Student: A phenylalanine on a loop, right beside an aspartate, stands out at the binding site of this target, a GIY-YIG domain-containing protein from Bacteroides. The binder is a nanobody. Here are the two sequences.
Target: MAKLDEVLKLVRLYEEKYRHPNLTRFLVSNKYDLFPEKENMENSWPQCYPYADRPGAYLIMDDNDNVLYIGKSSVAIGGRLGSYFCYDDERKCRVRSPYWSTSPKYIVSIAVPFDSAFECAALEEFLLANVQTTDNSVFQR
Starting binder: QVQLVESGGGLVQAGGSLRLSCAASGFTFSIRNTYWYRQAPGKEREWVAAIAYDGDDTEYADSVKGRFTISRDNAKNTVYLQMNSLKPEDTAVYYCYVYNGKEYWGQGTQVTVSA

A model of the two together, with the target as the first chain:
């Protein structure tokens, strides 16, 4: 089971090994809380997903920072994240699929530069080649 | 010189439809992803929809998914936003955006949805 810290080390390793040091670095968000305990907490539902309007990769994690799923968008991370989460009747977060191995809790987004949006696919492939997630095989695509 | 010019805004009743256009010039439109944003009075500008340079991928903010459709015509250097089932909370200035070495924004087009 991959932990958030392990995946973030791999993101930096990708940059160190395969990107010129003068290129704009990937942006890594703080953890976003899908199910905040209190209303109006920073970086939490129902605020906009981190880097929602950027191309990049995203990590969906459980309450113990186990990385459940790694995905990407070549245009806008926030649209792809909407495939997994939506509003319930009280505007709280609802998980769309019942098939998660454990309950999703946190998101981290990794924005790639607009000029190299194609790197989201390379980054996703690199991460998935080097870690095991619990749910990528469940949500094929 | 890069230019983005939005059009198609106006006043419409709730439940109605509008189609926005953004005409692009001064850069190679067909190699750039394009975005729609909106800004309501007193609020931060927010992302609405995005479309890949070739039209193969589209993404929408949760608040508009299922109601709005982004599309593009690379032969006409134009991106569109079809807005259906409009609600008063869709009232905003709508902006077209592209990144081409730096950020470029259109001047915006006002959309007003009355109850």
């Amino acid at each position: 089971m991959a932990k958030l810290d392990e995946v973030l080390k791999l993101v930096r390793l990708y940059e160190e090994k395969y990107r010129h040091p003068n290129l704009t670095r990937f942006l890594v968000s703080n953890k976003y809380d899908l199910f905040p305990e209190k209303e109006n907490m920073e970086n939490s539902w129902p605020q906009c997903y981190p880097y929602a309007d950027r191309p990049g990769a995203y990590l969906i994690m459980d309450d113990n920072d186990n990385v459940l799923y790694i995905g990407k968008s070549s245009v806008a991370i926030g649209g792809r994240l909407g495939s997994y989460f939506c509003y319930d009747d009280e505007r709280k977060c609802r998980v769309r699929s019942p098939y998660w191995s454990t309950s999703p809790k946190y998101i981290v987004s990794i924005a790639v530069p607009f000029d190299s949006a194609f790197e989201c696919a390379a980054l996703e492939e690199f991460l998935l080649a080097n870690v095991q997630t619990t749910d990528n095989s469940v949500f094929q695509r | 010189q890069v230019q983005l010019v939005e059009s198609g805004g106006g006043l419409v009743q709730a439940g109605g439809s509008l189609r926005l256009s953004c005409a692009a010039s001064g850069f190679t439109f067909s190699i750039r992803n394009t975005y729609w944003y909106r800004q309501a009075p007193g609020k931060e500008r927010e992302w609405v929809a995005a479309i890949a340079y070739d039209g193969d991928d589209t993404e929408y903010a949760d608040s508009v998914k299922g109601r709005f459709t982004i599309s593009r015509d690379n032969a006409k250097n134009t991106v569109y936003l079809q807005m259906n089932s409009l609600k008063p909370e869709d009232t905003a200035v709508y902006y077209c955006y592209v990144y081409n070495g730096k950020e470029y924004w259109g001047q915006g087009t006002q959309v007003t949805v009355s109850a």
What holds them together at the outset?

Tutor: The phenylalanine is target F114, and three binder tyrosines, Y35, Y97 and Y99, lie against it. Binder R32 forms a salt bridge with its neighbour, target D115. Across the site, binder E59 pairs with target R80, while binder Y37 and W47 cover target D53. All of this is computed, not measured: the structures are models, and each effect is judged by how a structure prediction model scores the interface. Whether any of these designs binds is unknown. Each trial is compared with the parent, the best design so far.

Student: The first trial combines Y35F in CDR1, E59D in CDR2 and Y99I in CDR3. How does it compare?

Tutor: Y35F/E59D/Y99I is far inferior to the parent by the score, so the parent stays. Y35 hydrogen-bonds to the backbone of target V75 and touches F114; E59 holds R80; Y99 covers F114 and D115. The variant has no reliably placed interface. One plausible reason is lost polar reach, since F35 has no hydroxyl and D59 is shorter, but three joint changes can't be separated.

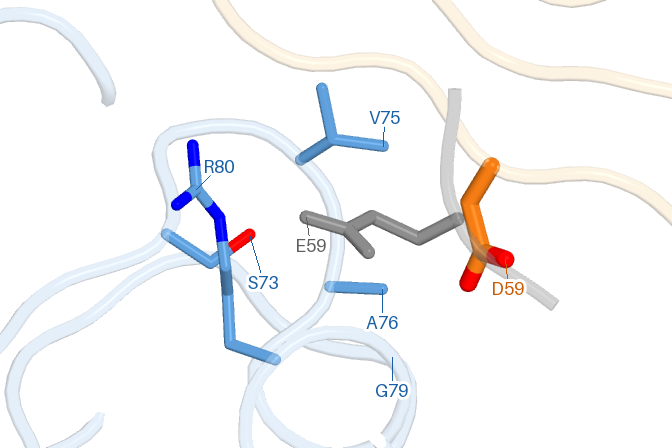
E59D, with the old side chain in gray, the new one in orange and target residues, including V75, G79 and R80, in blue. Here and below, any dashes link polar atoms that lie close in one sampled model; only those that persist from model to model count as bonds in the text.

Student: Next is D57Y/Y99R, in CDR2 and CDR3. Better or worse?

Tutor: By the score it is far inferior, and the parent is kept. D57 hydrogen-bonds to target S74, and Y99 lies on F114 and D115. R99 could in principle attract D115, yet the model finds no dependable pose. Perhaps losing the aromatic ring at 99 matters more, though D57Y may be just as responsible.

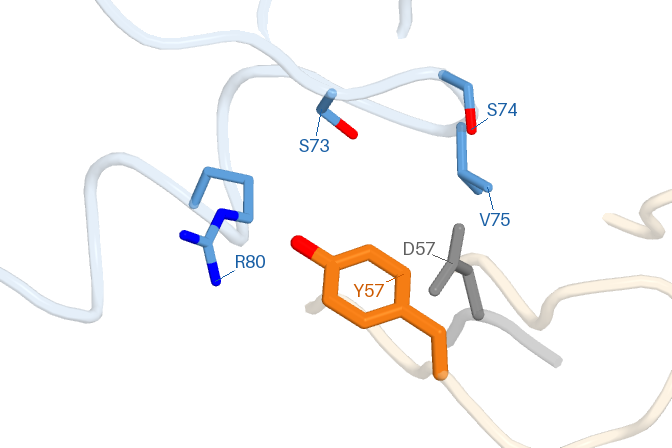
D57Y, drawn with target S73, S74, V75 and R80.

Student: What about Y35F again, now with Y99D?

Tutor: Y35F/Y99D is also far inferior by the score, and nothing carries forward. Both tyrosines touch F114 in the parent, and neither replacement has a trustworthy position. D99 would put a negative charge near target D115, so repulsion is a likely contributor. Y35F is still never seen alone.

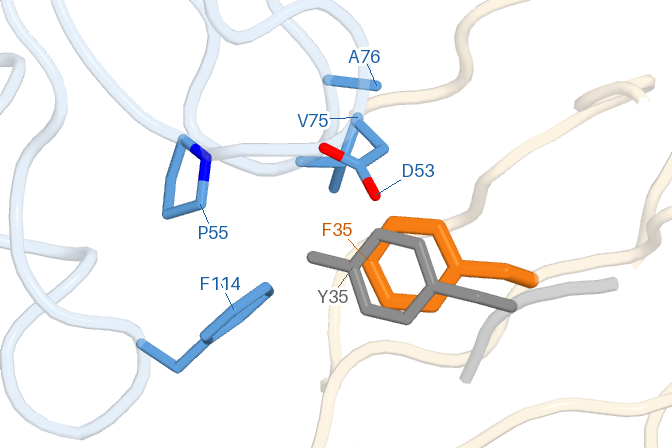
Y35F, drawn with target residues including V75 and F114.

Student: Then A52S in CDR2 joins Y97H in CDR3. What does that do?

Tutor: This pair is superior to the parent by the score and becomes the new parent, carrying S52 and H97. The contacts don't explain it: residue 52 only grazes target V75 before and after, and H97 has less contact with F114 than Y97 had. Neither substitution can be given the credit.

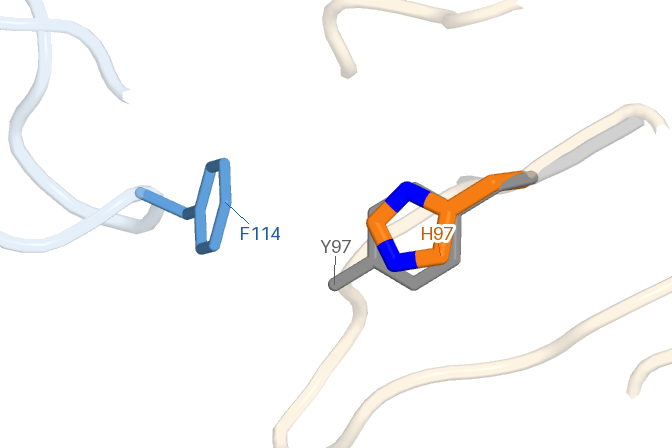
Y97H beside target F114.

Student: On that parent, Y35K comes with I51Q, a neighbour in CDR2. Does it hold up?

Tutor: No, Y35K/I51Q is far inferior by the score, and the parent is unchanged. I51 makes only slight contact with target V75, whereas Y35 bonds to V75's backbone and lies on F114. The modelled interface is no longer well defined. Lysine has no ring to offer F114, which may be the main problem, though I51Q isn't ruled out.

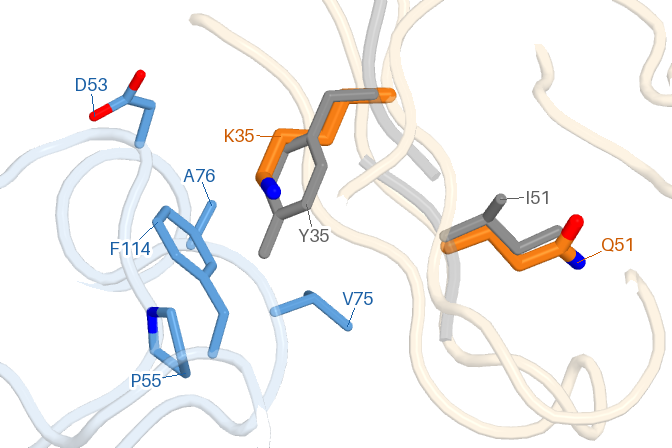
Y35K and I51Q, drawn with target residues including V75 and F114.

Student: How does S52L/Y99H fare?

Tutor: The score puts it far inferior, so S52 and Y99 remain. S52 sits at the edge of target V75; Y99 covers F114 and D115. No confident arrangement survives. Histidine's ring is smaller than tyrosine's, which may leave F114 poorly covered, but the bulkier L52 could equally be at fault.

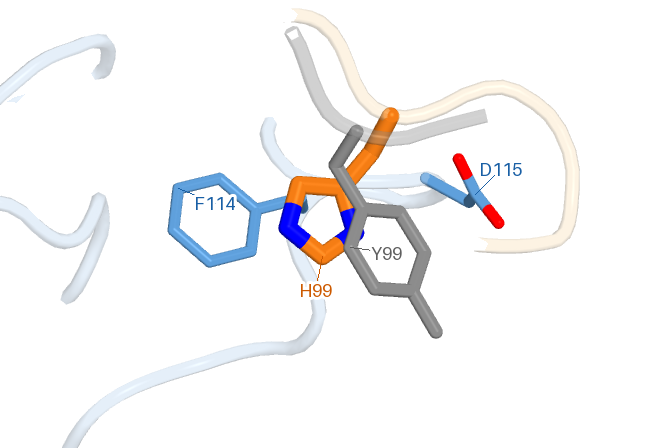
Y99H, drawn with target F114 and D115.

Student: Now Y35E is paired with G101A in CDR3. Any change?

Tutor: A large one: Y35E/G101A is far inferior by the score, and the parent stands. G101 only brushes target D115, while Y35 has the fuller role against V75 and F114. Neither new residue is placed with confidence. A charged, ringless side chain is a poor match for F114, a likely reason if position 35 is the cause.

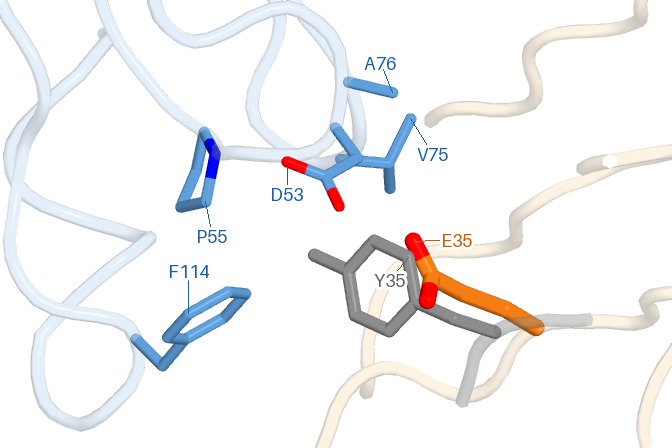
Y35E, drawn with target residues including V75 and F114.

Student: A50I/E59Y changes two CDR2 residues. What is the verdict?

Tutor: Far inferior by the score; the parent is retained. A50 is a small residue against target V75, and E59 spans V75, G79 and R80, with a salt bridge to R80. The variant yields no reliable pose. Tyrosine can't supply the negative charge facing R80, and isoleucine may crowd V75; the trial doesn't separate them.

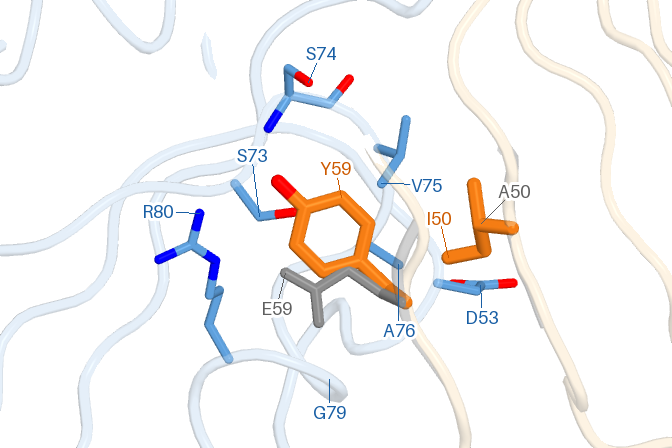
E59Y and A50I laid onto the earlier design's pose, near target V75, G79 and R80.

Student: Next, D57E and T58I, side by side in CDR2?

Tutor: D57E/T58I is superior by the score, so E57 and I58 enter the parent. D57 made one hydrogen bond to target S74. E57 bonds to both S73 and S74, touches V75 and forms a salt bridge with target K72. Glutamate's extra length probably allows this wider reach. I58, like T58, has no steady target contact, so its share is unknown.

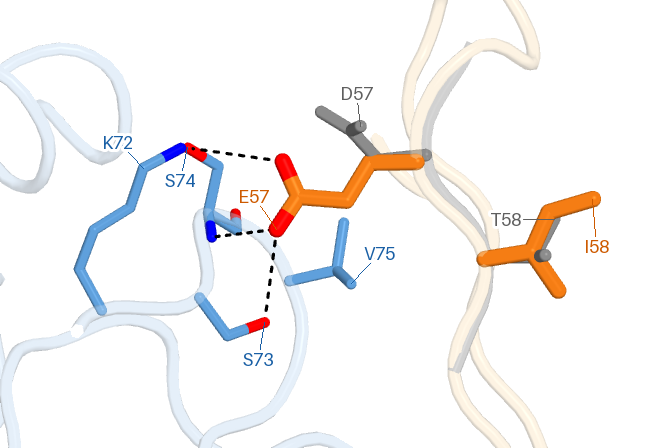
D57E and T58I, drawn with target K72, S73, S74 and V75.

Student: And Y35N with E59T?

Tutor: Y35N/E59T comes out far inferior by the score, leaving the parent as it was. Y35 serves V75 and F114, and E59 covers V75 to R80 with a hydrogen bond to R80's backbone. With both replaced, the predicted interface loses its definition. Both new side chains are smaller, so lost coverage is a fair inference, without saying which loss weighs more.

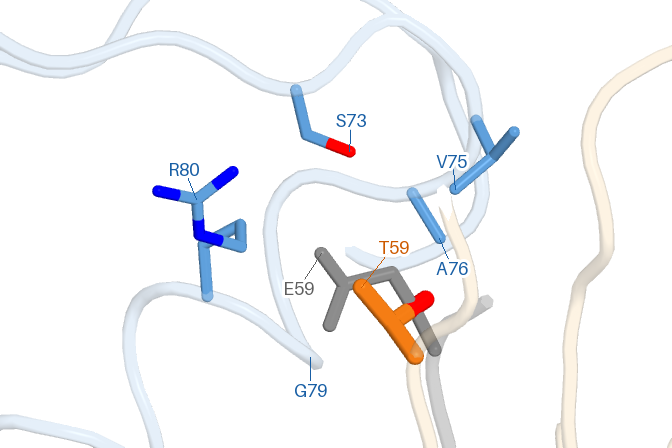
E59T, drawn with target residues including V75, G79 and R80.

Student: I31S/T34M/H97Y changes two CDR1 residues and puts tyrosine back at 97. Where does that land?

Tutor: It is superior by the score, and S31, M34 and Y97 all carry forward. Residues 31 and 34 have no steady target contact before or after. Y97 lies on F114 more fully than H97 did, and its larger aromatic ring may help. Still, the replacement of Y97 by histidine also came in a superior trial, so position 97 can't simply take the credit.

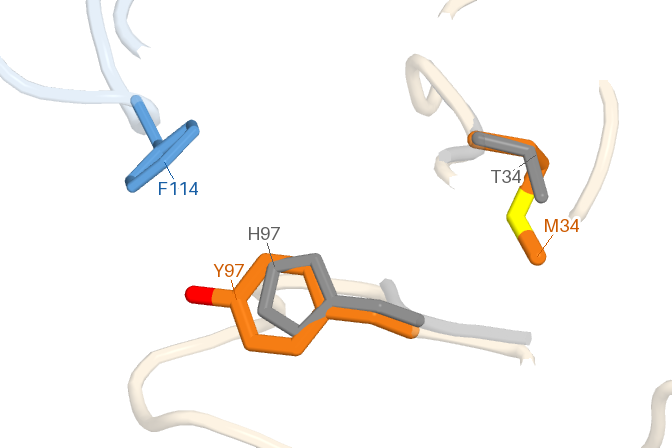
H97Y and T34M, drawn with target F114.

Student: What do E59Q and Y99W do together?

Tutor: E59Q/Y99W is superior by the score and becomes the parent. Q59 gives up E59's contact with target A76 but keeps V75, G79, R80 and the hydrogen bond to R80's backbone. W99 still lies on F114 and now hydrogen-bonds to D115. Tryptophan combines a broad aromatic surface with a polar group, which plausibly suits this pair, but the two effects aren't isolated.

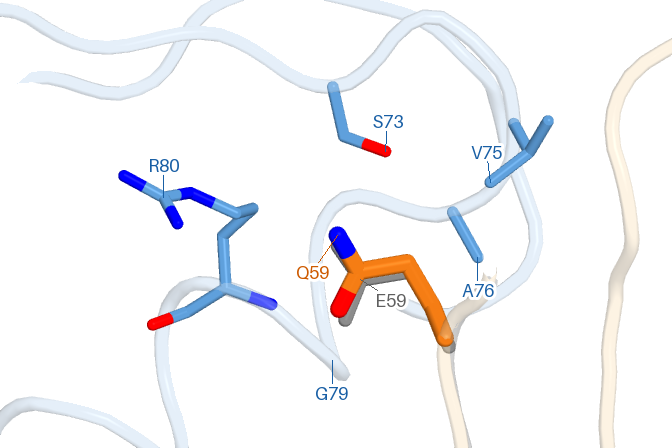
E59Q, drawn with target residues including V75, G79 and R80.

Student: From there, N33S in CDR1 is joined by Q59Y. Up or down?

Tutor: Down: the variant is far inferior by the score, and N33 and Q59 stay. N33 hydrogen-bonds to the backbone of target S74 and touches V75. Neither replacement is placed reliably. Serine is shorter than asparagine and may not span the same gap, but Q59Y clouds the reading.

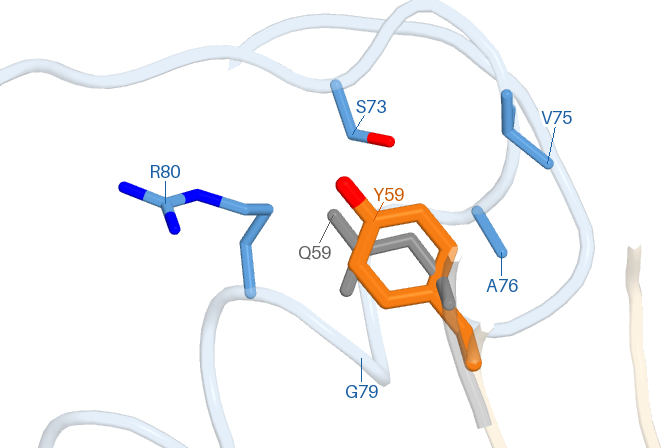
Q59Y, drawn with target residues including V75, G79 and R80.

Student: How about Q59R/Y97W?

Tutor: That trial is far inferior by the score, with no change to the parent. Q59 bonds to R80's backbone and Y97 lies on F114; the variant gives no convincing pose. R59 would bring a positive charge towards target R80, so repulsion is a reasonable suspicion. Whether W97 also hurts is unresolved.

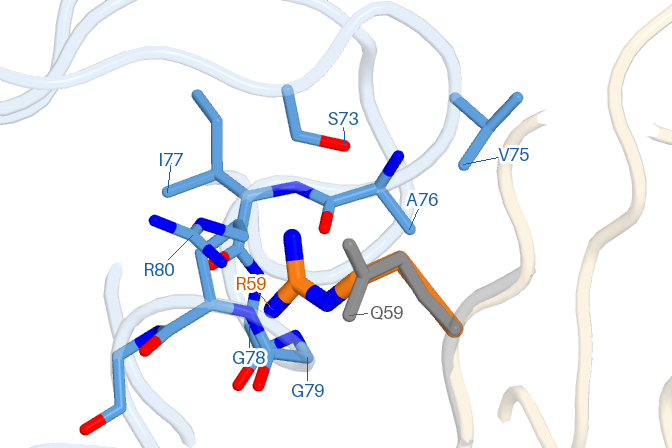
Q59R laid onto the earlier design's pose, near target residues including G79 and R80.

Student: N33D/E57D/Q59E returns 57 and 59 to their starting residues and makes 33 acidic. What happens?

Tutor: By the score it is far inferior, and the parent remains. Here the contacts can be followed. D33 still touches target V75 but loses the hydrogen bond to S74's backbone. D57 keeps only a hydrogen bond to S74, dropping S73 and V75. E59 retains R80 and regains A76. Fewer polar contacts around S73 and S74 may explain much of the drop, though not which substitution dominates.

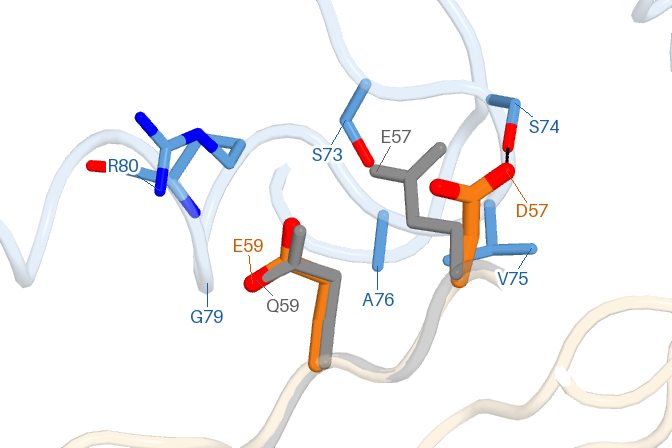
Q59E and E57D, drawn with target residues including S73, S74 and R80.

Student: Y35F/Y97K/W99E alters all three aromatics near F114. The result?

Tutor: Far inferior by the score, so all three parent residues stay. Y35, Y97 and W99 together cover F114, and W99 also bonds to D115. The model can't place the replacements confidently. Two rings are gone and E99 brings a negative charge near D115; lost aromatic cover is the simplest inference, with no single culprit.

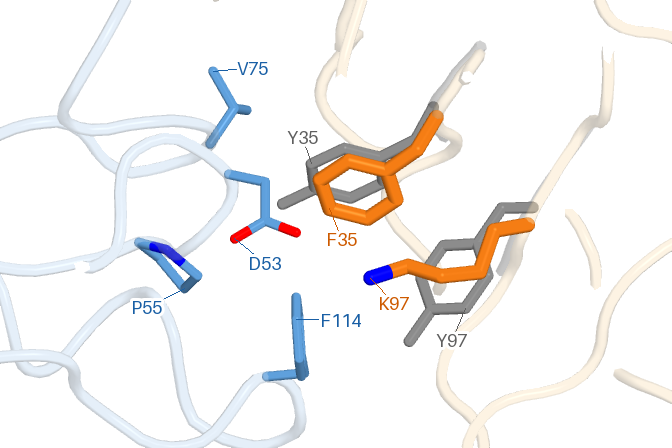
Y35F and Y97K, drawn with target residues including V75 and F114.

Student: What if R32 in CDR1 becomes isoleucine, with G101Q in CDR3?

Tutor: R32I/G101Q is far inferior by the score, and the parent holds. R32 forms the salt bridge with target D115, which G101 merely grazes. The variant has no secure pose. Isoleucine has no charge to answer D115, a likely cause, but G101Q is present too.

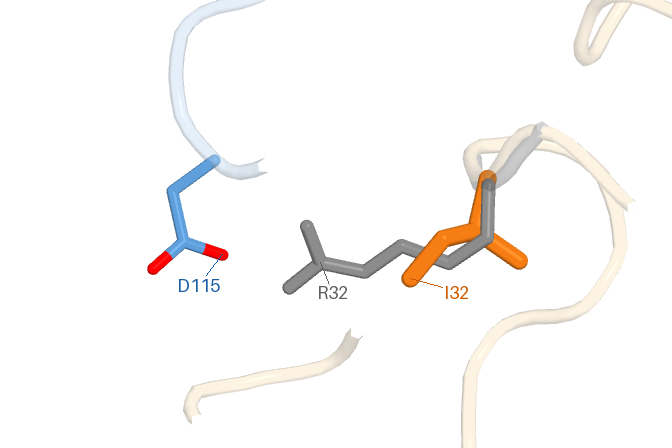
R32I laid onto the earlier design's pose, near target D115.

Student: And R32H, with the same G101Q?

Tutor: It too is far inferior by the score and isn't adopted. H32 has no steady target contact, so the salt bridge to D115 disappears, while Q101 stays at the margin of D115, as G101 did. Histidine is shorter and often uncharged, which fits the loss. G101Q accompanies both changes at 32, so its own effect remains open.

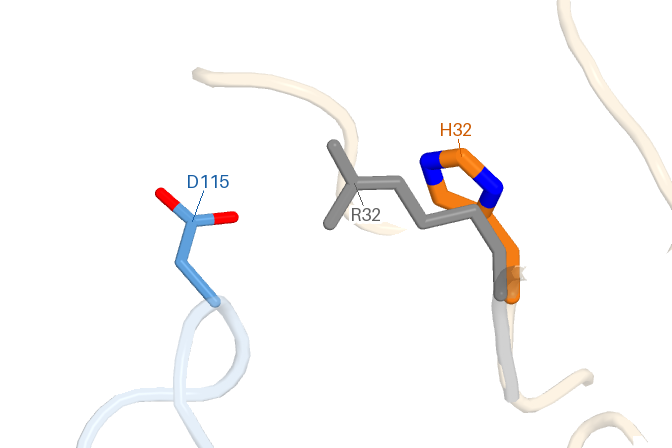
R32H, drawn with target D115.

Student: Which design is best overall?

Tutor: The parent formed by E59Q/Y99W is. Relative to the start it carries I31S/T34M/A52S/D57E/T58I/E59Q/Y99W, with Y97 restored, and it is far superior by the score.
Best design: QVQLVESGGGLVQAGGSLRLSCAASGFTFSSRNMYWYRQAPGKEREWVAAISYDGDEIQYADSVKGRFTISRDNAKNTVYLQMNSLKPEDTAVYYCYVWNGKEYWGQGTQVTVSA

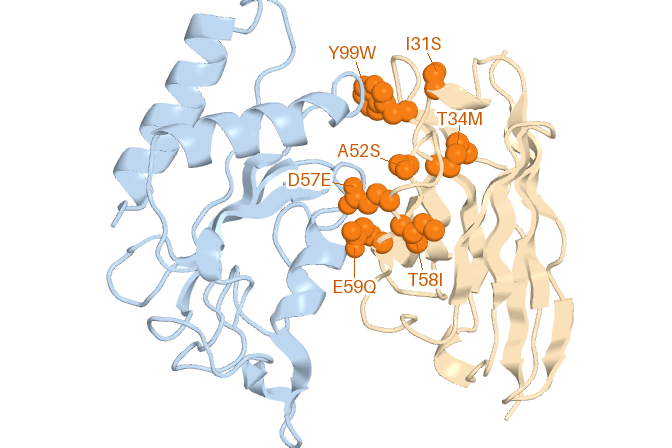
The whole complex, with the target in pale blue, the binder in pale orange and the side chains that differ from the start as orange spheres.

Student: So what does this target want from a binder?

Tutor: The predictions favor an aromatic cluster over target F114. At 35, keep tyrosine, with its ring and hydroxyl: F, K, E and N all appear in far inferior trials, though always with other changes. At 99, favor a broad aromatic; tryptophan also reaches D115, while I, R, D, H and E all sit in failing combinations. Position 97 is less clear, since tyrosine and histidine each appear in superior trials.

Beside that cluster, keep arginine at 32 for D115. Along the S73 to R80 stretch, favor asparagine at 33, glutamate at 57 for the serines, and glutamine at 59 to hydrogen-bond to R80's backbone. A small alanine at 50 suits V75, as far as its one joint trial shows.

Avoid acids at 99, close to D115, and a positive charge at 59, close to R80. Treat all of this as modelled guidance: most substitutions were tested in company, so single-residue effects remain uncertain.